Scientist: The target is small ribosomal subunit protein bS6 from Orientia tsutsugamushi.

Target sequence: MRLYELVLIVRPELSSTEIDKLTDELTSIISNYEGKLVKHEYWGMRSLAYKINRNQRAHYIMLAISANNNILQKLKNKIKNNLEIIRSRFIKVKEISQTTSPILKNQSLEQTAIDVTS

Starting minibinder: PSPRTRRIIKEILEFAKRELRKLKAEYDKTGDKEKLIREGRKILKYAIVQTPDIGEDEVEFDDEGNYIFISDSPLIKEIEKKFREKHKIVQ

Co-folded model of the target and the binder:
Amino acid sequence: MRLYELVLIVRPELSSTEIDKLTDELTSIISNYEGKLVKHEYWGMRSLAYKINRNQRAHYIMLAISANNNILQKLKNKIKNNLEIIRSRFIKVKEISQTTSPILKNQSLEQTAIDVTS
Amino acid sequence: PSPRTRRIIKEILEFAKRELRKLKAEYDKTGDKEKLIREGRKILKYAIVQTPDIGEDEVEFDDEGNYIFISDSPLIKEIEKKFREKHKIVQ
Repeated sequence: MRLYELVLIVRPELSSTEIDKLTDELTSIISNYEGKLVKHEYWGMRSLAYKINRNQRAHYIMLAISANNNILQKLKNKIKNNLEIIRSRFIKVKEISQTTSPILKNQSLEQTAIDVTS
Repeated sequence: PSPRTRRIIKEILEFAKRELRKLKAEYDKTGDKEKLIREGRKILKYAIVQTPDIGEDEVEFDDEGNYIFISDSPLIKEIEKKFREKHKIVQ
């Protein structure tokens, strides 16, 4: 199992009920195969950088998940078969929601400054 | 890269630039550094998800917000490189 952030952009015409249904379908795949939904965030209706499939806006959604390759393939297949999903990206992460804790950042700078300065 | 690919990259980078400018303006008013870093990393994710479908490339995002790319995708690598340059301006 590894940690991922799955970012989705979804057609703007979807209602909140339809977005919830889509999210629940993806979450069910994750839980059914012993994965875990760590965090779910709705990032809002936002402009796109360019027209994608005649859309100028989209719903942005993030699912932070614990998953293996089998789960990722099942999610990719489900996404590919869903016409409401404009695009998706899996972003592999080491930790969820941890970026700049003052405590953790100070420890990193003092103990591993050369190794962590990317 | 093709003229279409160059246009897409340019559009995505201009989008990211606009979002970073708004975020910096908010930071200048509030001084909330944690929000600046958190929301700045979201902007990169907004940009990356809009790239054309290039197959099954993987993208890693470390705890400090740096991208670790697993694929040979030139489009994603170029976006990440240019966004890092702009992210430094925000920090």

None of these binders has been made or tested; all structures and binding effects are predictions.

The first mutant has D57->Y and F61->E. In the binder, loop residue D57 has no steady partner, and F61 on strand 1 grazes target V93 and K94. Tighter or looser binding?

Colleague: Much tighter, as predicted, so this becomes the baseline. Y57 packs against and hydrogen-bonds to target R89. E61 pairs backbones with target K92 and touches V93, despite the like-charged E5 nearby. Both may help, but the pose shifts and their effects can't be separated.

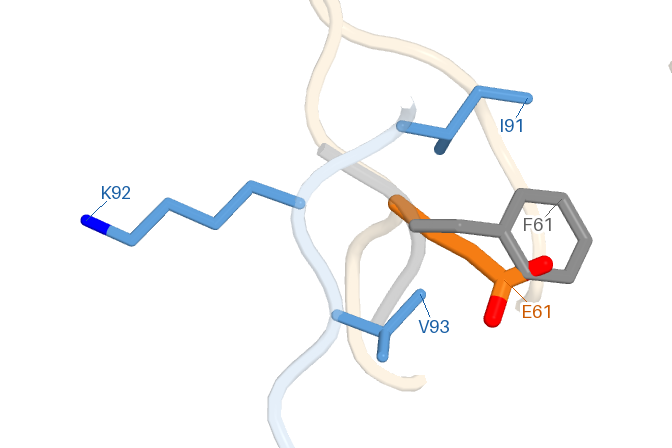
F61->E beside target I91, K92 and V93, with the old side chain gray, the new one orange and target residues blue. These views use one predicted model apiece and draw its polar contacts as dashes; a bond that most other predictions lack is treated as absent in the text.

Scientist: F15 on helix 1 rests on target L48 and A49. Does F15->W strengthen, weaken or preserve binding?

Colleague: Weakens it slightly, by this estimate, so F15 stays. W15 keeps target A49 but loses L48, suggesting the larger ring fits less neatly.

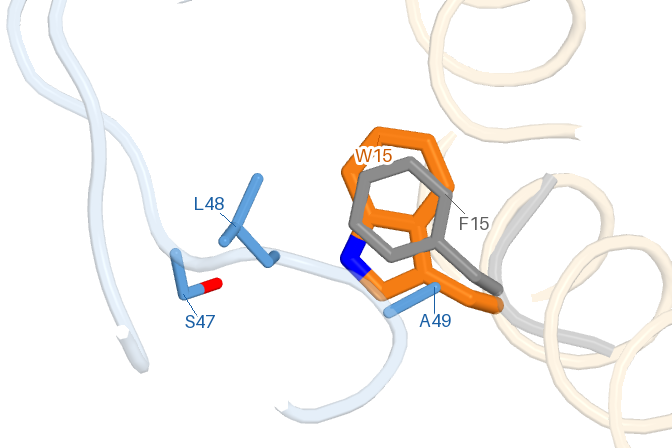
F15->W near target S47, L48 and A49, with the old binder overlaid on the new pose.

Scientist: K45 on helix 2 forms a salt bridge with target E5 and touches W43 and I91. V59 on strand 1 contacts target R89 and I91 and pairs backbones with K92. What's the verdict on K45->Y with V59->E?

Colleague: Unfavorable: much weaker predicted binding, so neither is kept. In a shifted pose, Y45 trades the salt bridge for a hydrogen bond, and E59 sits near target E5. Removing a positive charge and adding a negative one beside that acid probably hurts.

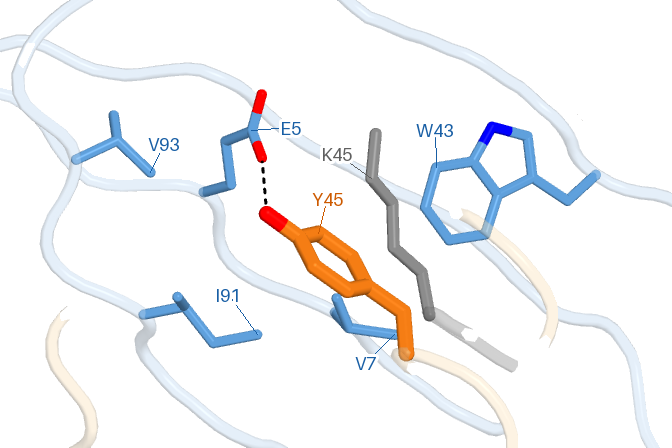
K45->Y near target E5, V7, W43, I91 and V93, with the old binder overlaid on the new pose.

Scientist: E11 on helix 1 touches target Y50. Q50 on helix 2 nestles against target L48, A49 and I52, hydrogen-bonding to Y60 and the A49 backbone. What do E11->V and Q50->I bring?

Colleague: Decline, and a large predicted one. The baseline stays. No reliable bound structure emerges, so losing glutamine's hydrogen bonds is only a plausible cause.

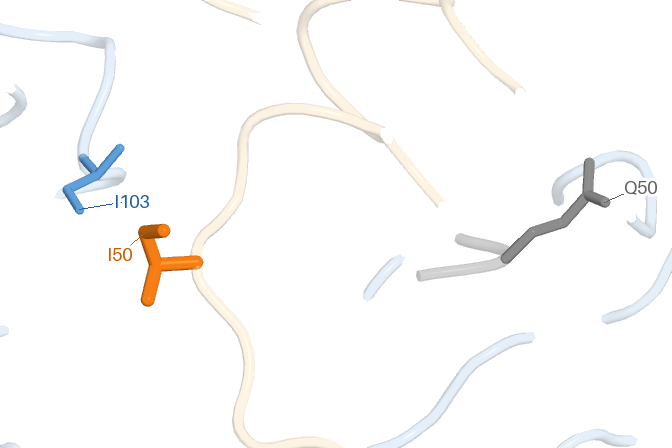
Q50->I with target I103, the old binder overlaid on the new pose.

Scientist: V49 on helix 2 sits against target V7, R87, S88 and R89. Is V49->Q likely to gain or lose affinity?

Colleague: Predicted to lose a great deal, so V49 stays. The binder's placement is too uncertain to read contacts from, but a longer, polar side chain probably suits this snug site poorly.

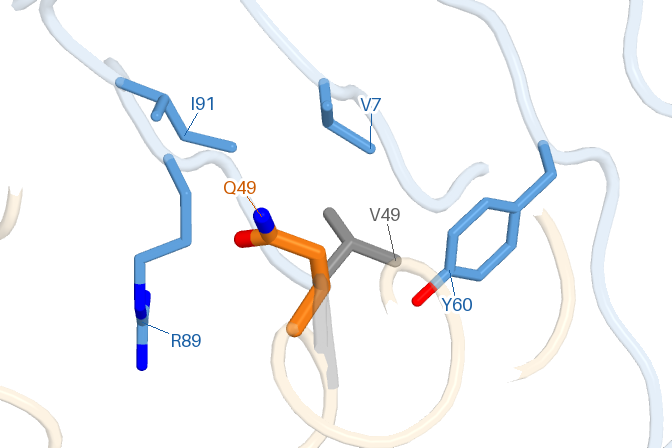
V49->Q near target V7, Y60, R89 and I91, with the old binder overlaid on the new pose.

Scientist: At that same site, how does V49->Y affect the bound state?

Colleague: The modelled bound state is strongly destabilised, and valine stays again. Y49 touches target V7, W43, R89 and I91 but leaves R87 and S88, while binder K42 and K45 lose packing. Both replacements suggest there is room only for something small.

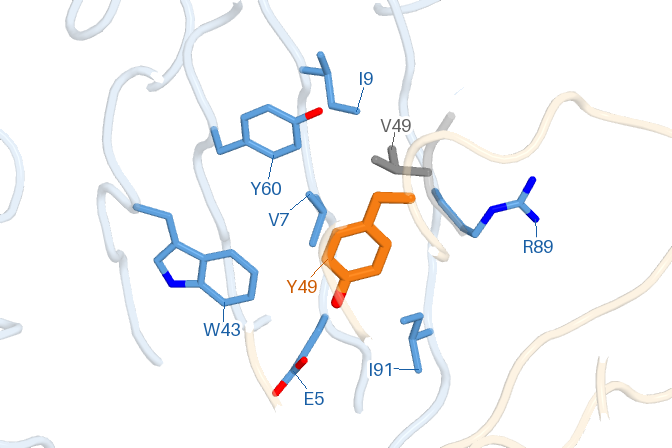
V49->Y among target E5, V7, I9, W43, Y60, R89 and I91.

Scientist: Its neighbour I48 just brushes target R89. Tighter or looser after I48->L?

Colleague: Slightly tighter in the prediction, making this the baseline. L48 packs against target R89 and I91, and binder V49 now reaches target I9 and Y60. Branching farther from the backbone may let the helix settle better onto the sheet.

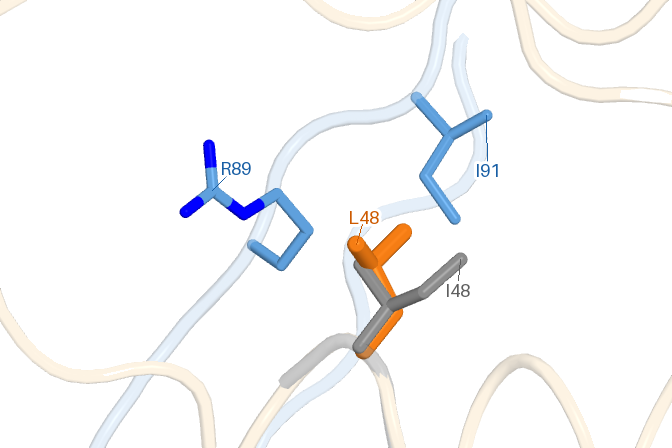
I48->L beside target R89 and I91.

Scientist: Y46 on helix 2 lies against target W43, R46 and Y60, hydrogen-bonding to R46. Binder F15 covers target L48 and A49. Your best estimate for Y46->M with F15->W?

Colleague: They weaken binding, by this estimate, and aren't kept. M46 retains the packing without the hydrogen bond. W15 bonds to target S47 but again loses L48. Tryptophan was slightly unfavorable alone, so it probably explains part of the loss.

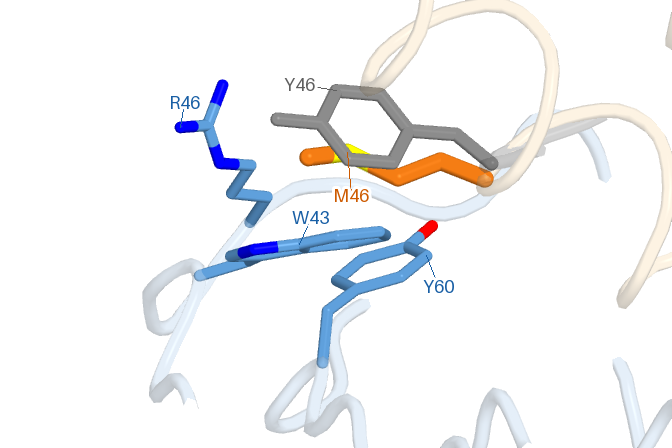
Y46->M beside target W43, R46 and Y60.

Scientist: I8 on helix 1 leans on target Y50. What's the binding verdict on I8->Y?

Colleague: Indifferent: no real predicted change, so I8 stays. Y8 meets the same target ring, and its extra bulk apparently adds little.

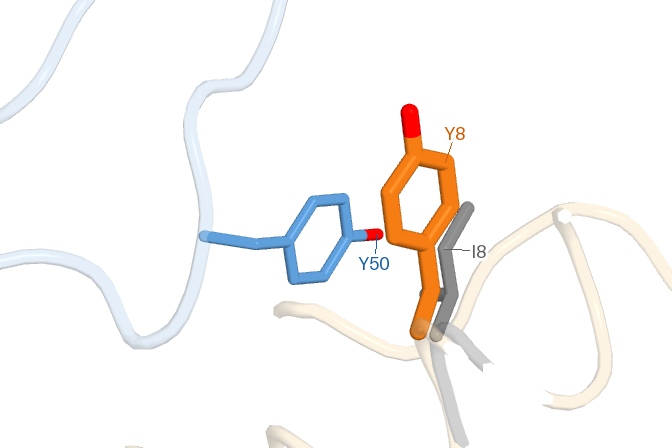
I8->Y beside target Y50.

Scientist: Binder Y46 still contacts target W43, R46 and Y60, while Y67 on strand 2 skims target I91. A verdict on Y46->M with Y67->L?

Colleague: Improvement, predicted to be slight, and both join the baseline. M46 keeps those packing partners, and L67 still only skims target I91. Binder E11 and V59 regain contacts with target Y50 and I91, respectively. Such small adjustments may explain the gain, but neither mutation can be credited alone.

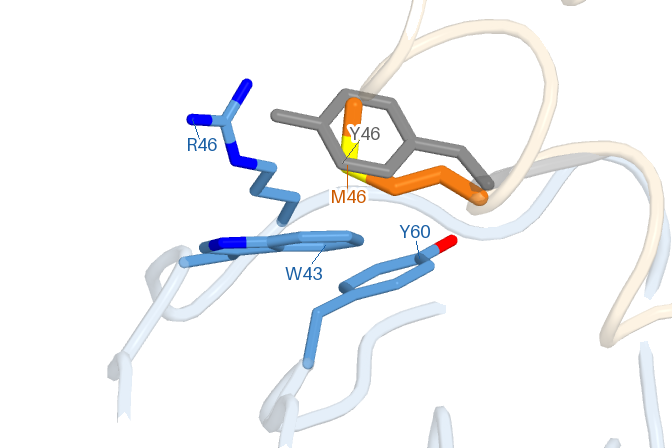
Y46->M against target W43, R46 and Y60.

Scientist: F15 rests on target L48 and A49. Binder E61 pairs with target K92, touches V93 and lies near E5. Do F15->Y and E61->W gain or lose affinity?

Colleague: Likely neither; predicted affinity holds, as does the baseline. Y15 keeps both partners. W61 keeps the backbone pairing, hydrogen-bonds to target E5 and touches I91. The contacts don't explain why removing the like charge brings no gain.

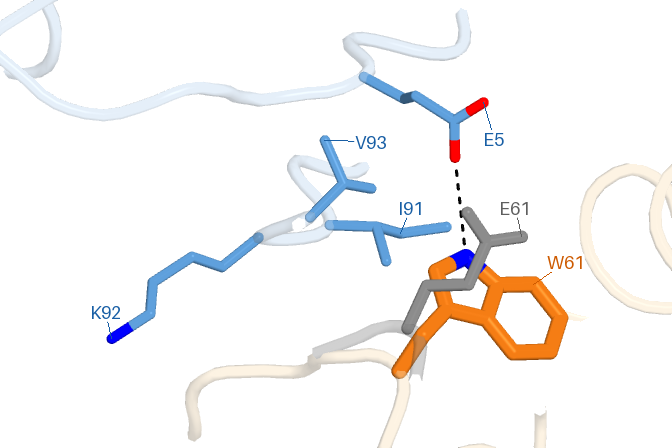
E61->W near target E5, I91, K92 and V93.

Scientist: I12 on helix 1 touches target Y50, and binder Y57 holds target R89 through packing and a backbone hydrogen bond. How do I12->V and Y57->T affect the bound state?

Colleague: Its computed stability is essentially unaltered, so neither is adopted. V12 still reaches target Y50. T57 keeps the backbone bond but loses the packing, and binder I54 and G55 pick up contacts with target R89, perhaps compensating.

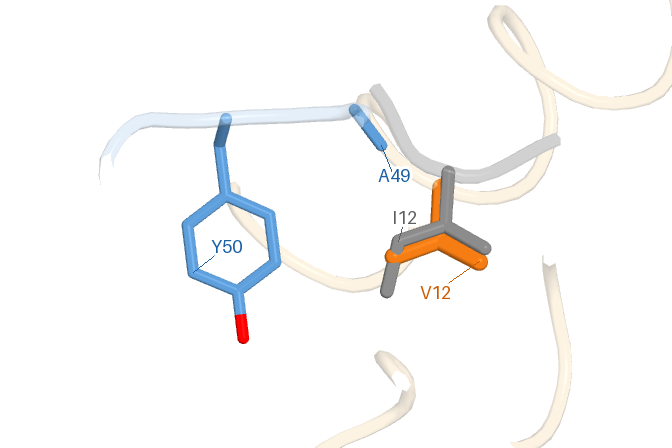
I12->V beside target A49 and Y50.

Scientist: V59 touches target I91 and pairs backbones with K92. Tighter or looser after V59->I?

Colleague: Neither, really, as modelled, so V59 stays. I59 keeps both contacts and adds target R89. Either beta-branched side chain probably supports the strand equally well.

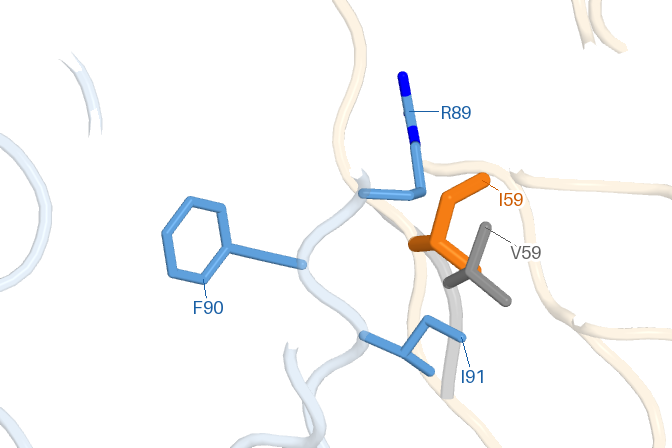
V59->I beside target R89, F90 and I91.

Scientist: Binder Q50 hydrogen-bonds to target A49 and Y60, and binder Y57 lies against target R89. Does Q50->L with Y57->D strengthen, weaken or preserve binding?

Colleague: Weakens it greatly, by this estimate, so both are dropped. L50 keeps its backbone bonds and touches target I9, but loses both side-chain hydrogen bonds. D57 hardly reaches target R89, and binder F15 loses its packing. Both mutants lacking Q50 fare badly, which points to its amide, though neither isolates it.

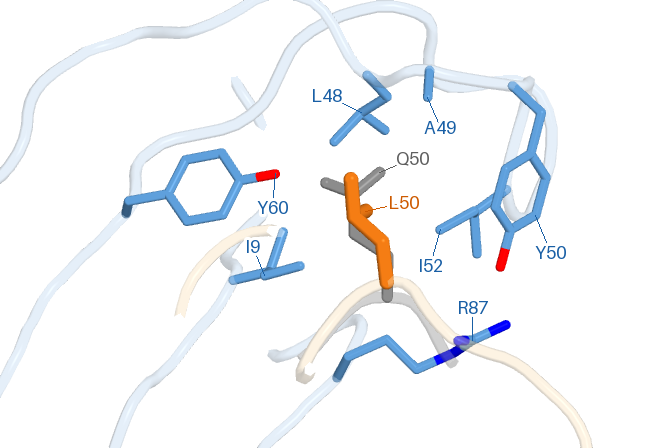
Q50->L among target I9, L48, A49, Y50, I52, Y60 and R87.

Scientist: K42 on helix 2 rests against target W43, and binder Y57 against target R89. What's the verdict on K42->W with Y57->W?

Colleague: Indifferent: predicted binding is similar, and the baseline stands. W42 touches target W43 and Q111, while W57 reproduces tyrosine's contacts. The larger rings seem mostly to replace existing packing.

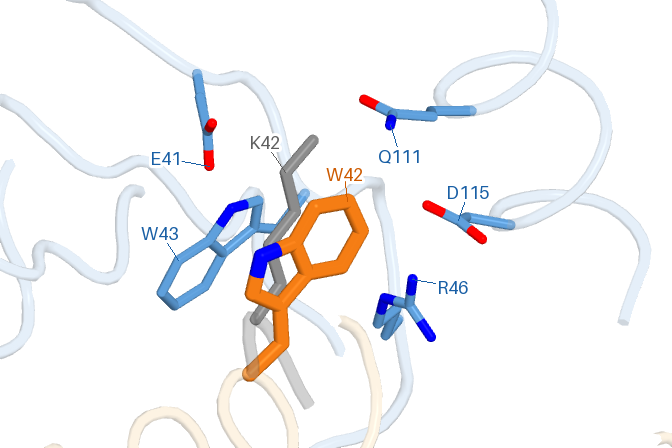
K42->W near target E41, W43, R46, Q111 and D115.

Scientist: E11 touches target Y50, and D63 in a binder loop forms a salt bridge with target K94. A verdict on the effect of E11->V with D63->E?

Colleague: None, by prediction, so neither is kept. V11 touches target A49 instead, and E63 retains the bridge. Tolerance of V11 here suggests Q50->I drove the earlier loss when those two were paired.

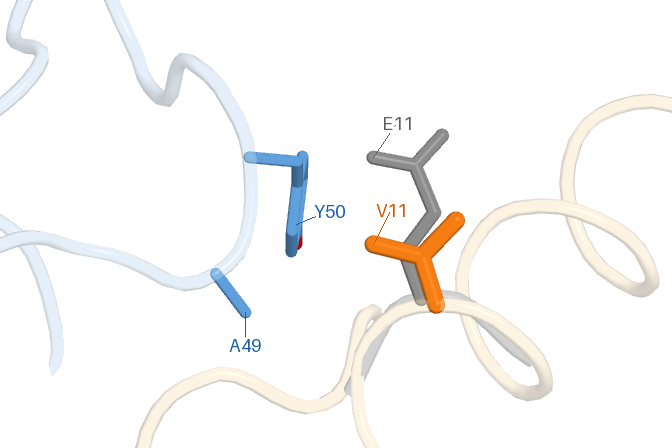
E11->V beside target A49 and Y50.

Scientist: Given D63's bridge to target K94, is D63->E alone likely to gain or lose affinity?

Colleague: Likely neither; affinity is expected to hold, and D63 stays. This time E63 only grazes target K94, so the bridge probably contributes little.

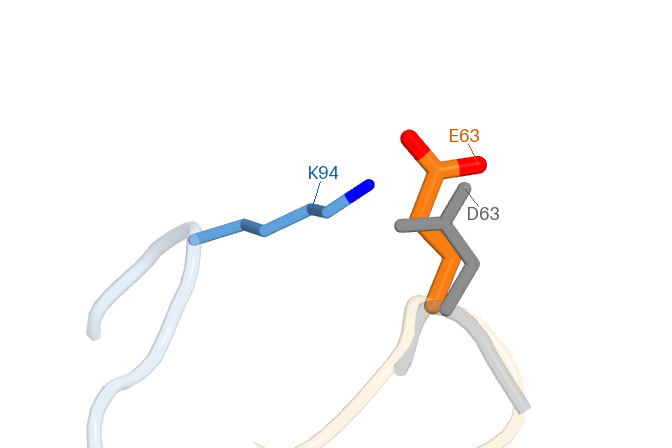
D63->E beside target K94.

Scientist: E61 pairs with target K92, touches V93 and sits near E5. How does E61->W alone affect the bound state?

Colleague: Its predicted stability is about the same, so E61 stays. W61 again bonds to target E5, touches I91 and pairs with K92. That shared backbone pairing may matter more than either side chain.

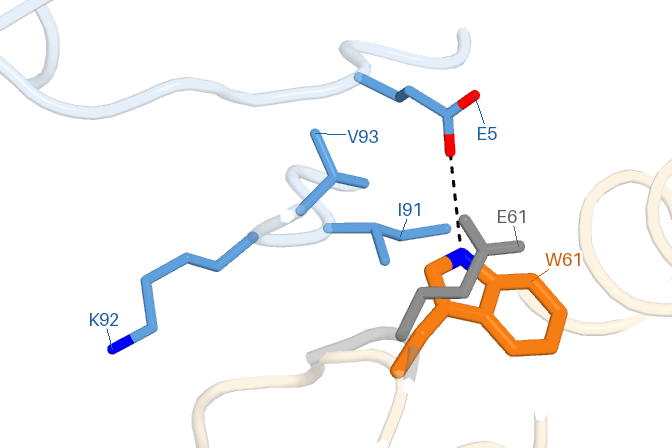
E61->W beside target E5, I91, K92 and V93.

Scientist: Which design comes out best overall?

Colleague: The one carrying Y46->M, I48->L, D57->Y, F61->E and Y67->L, which is predicted to bind far better than the start.

Its sequence: PSPRTRRIIKEILEFAKRELRKLKAEYDKTGDKEKLIREGRKILKMALVQTPDIGEYEVEEDDEGNLIFISDSPLIKEIEKKFREKHKIVQ

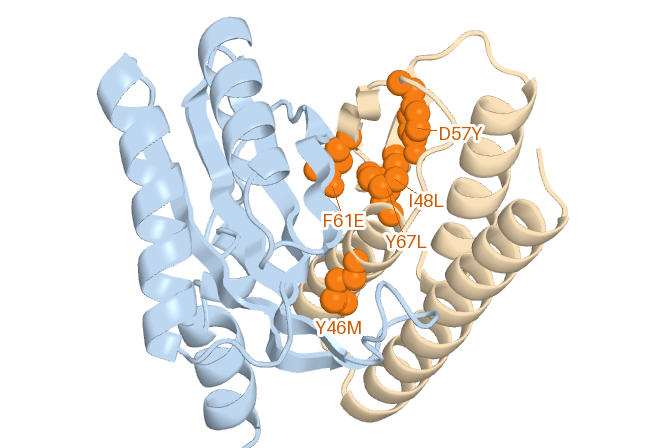
The final complex, with the target pale blue, the binder pale orange and side chains that differ from the start as orange spheres.

Scientist: What does this target want from a binder?

Colleague: The predictions favor a close fit along binder helix 2: a small, nonpolar valine at 49, and glutamine at 50 to hydrogen-bond with target Y60 and the A49 backbone. Around these, they favor leucine at 48, methionine or tyrosine at 46 against target W43, and probably a positive charge at 45 facing target E5.

They also favor binder positions 59 and 61 pairing with the backbone of target K92, and the loop around 57 engaging target R89. On helix 1, phenylalanine or tyrosine suits position 15, while 8 and 12 accept some variation in size against target Y50.

They argue against long or bulky residues at 49, aliphatic replacements at 50, an acid at 59 combined with losing K45 and, mildly, tryptophan at 15. Larger side chains at the edges bring no clear predicted gain.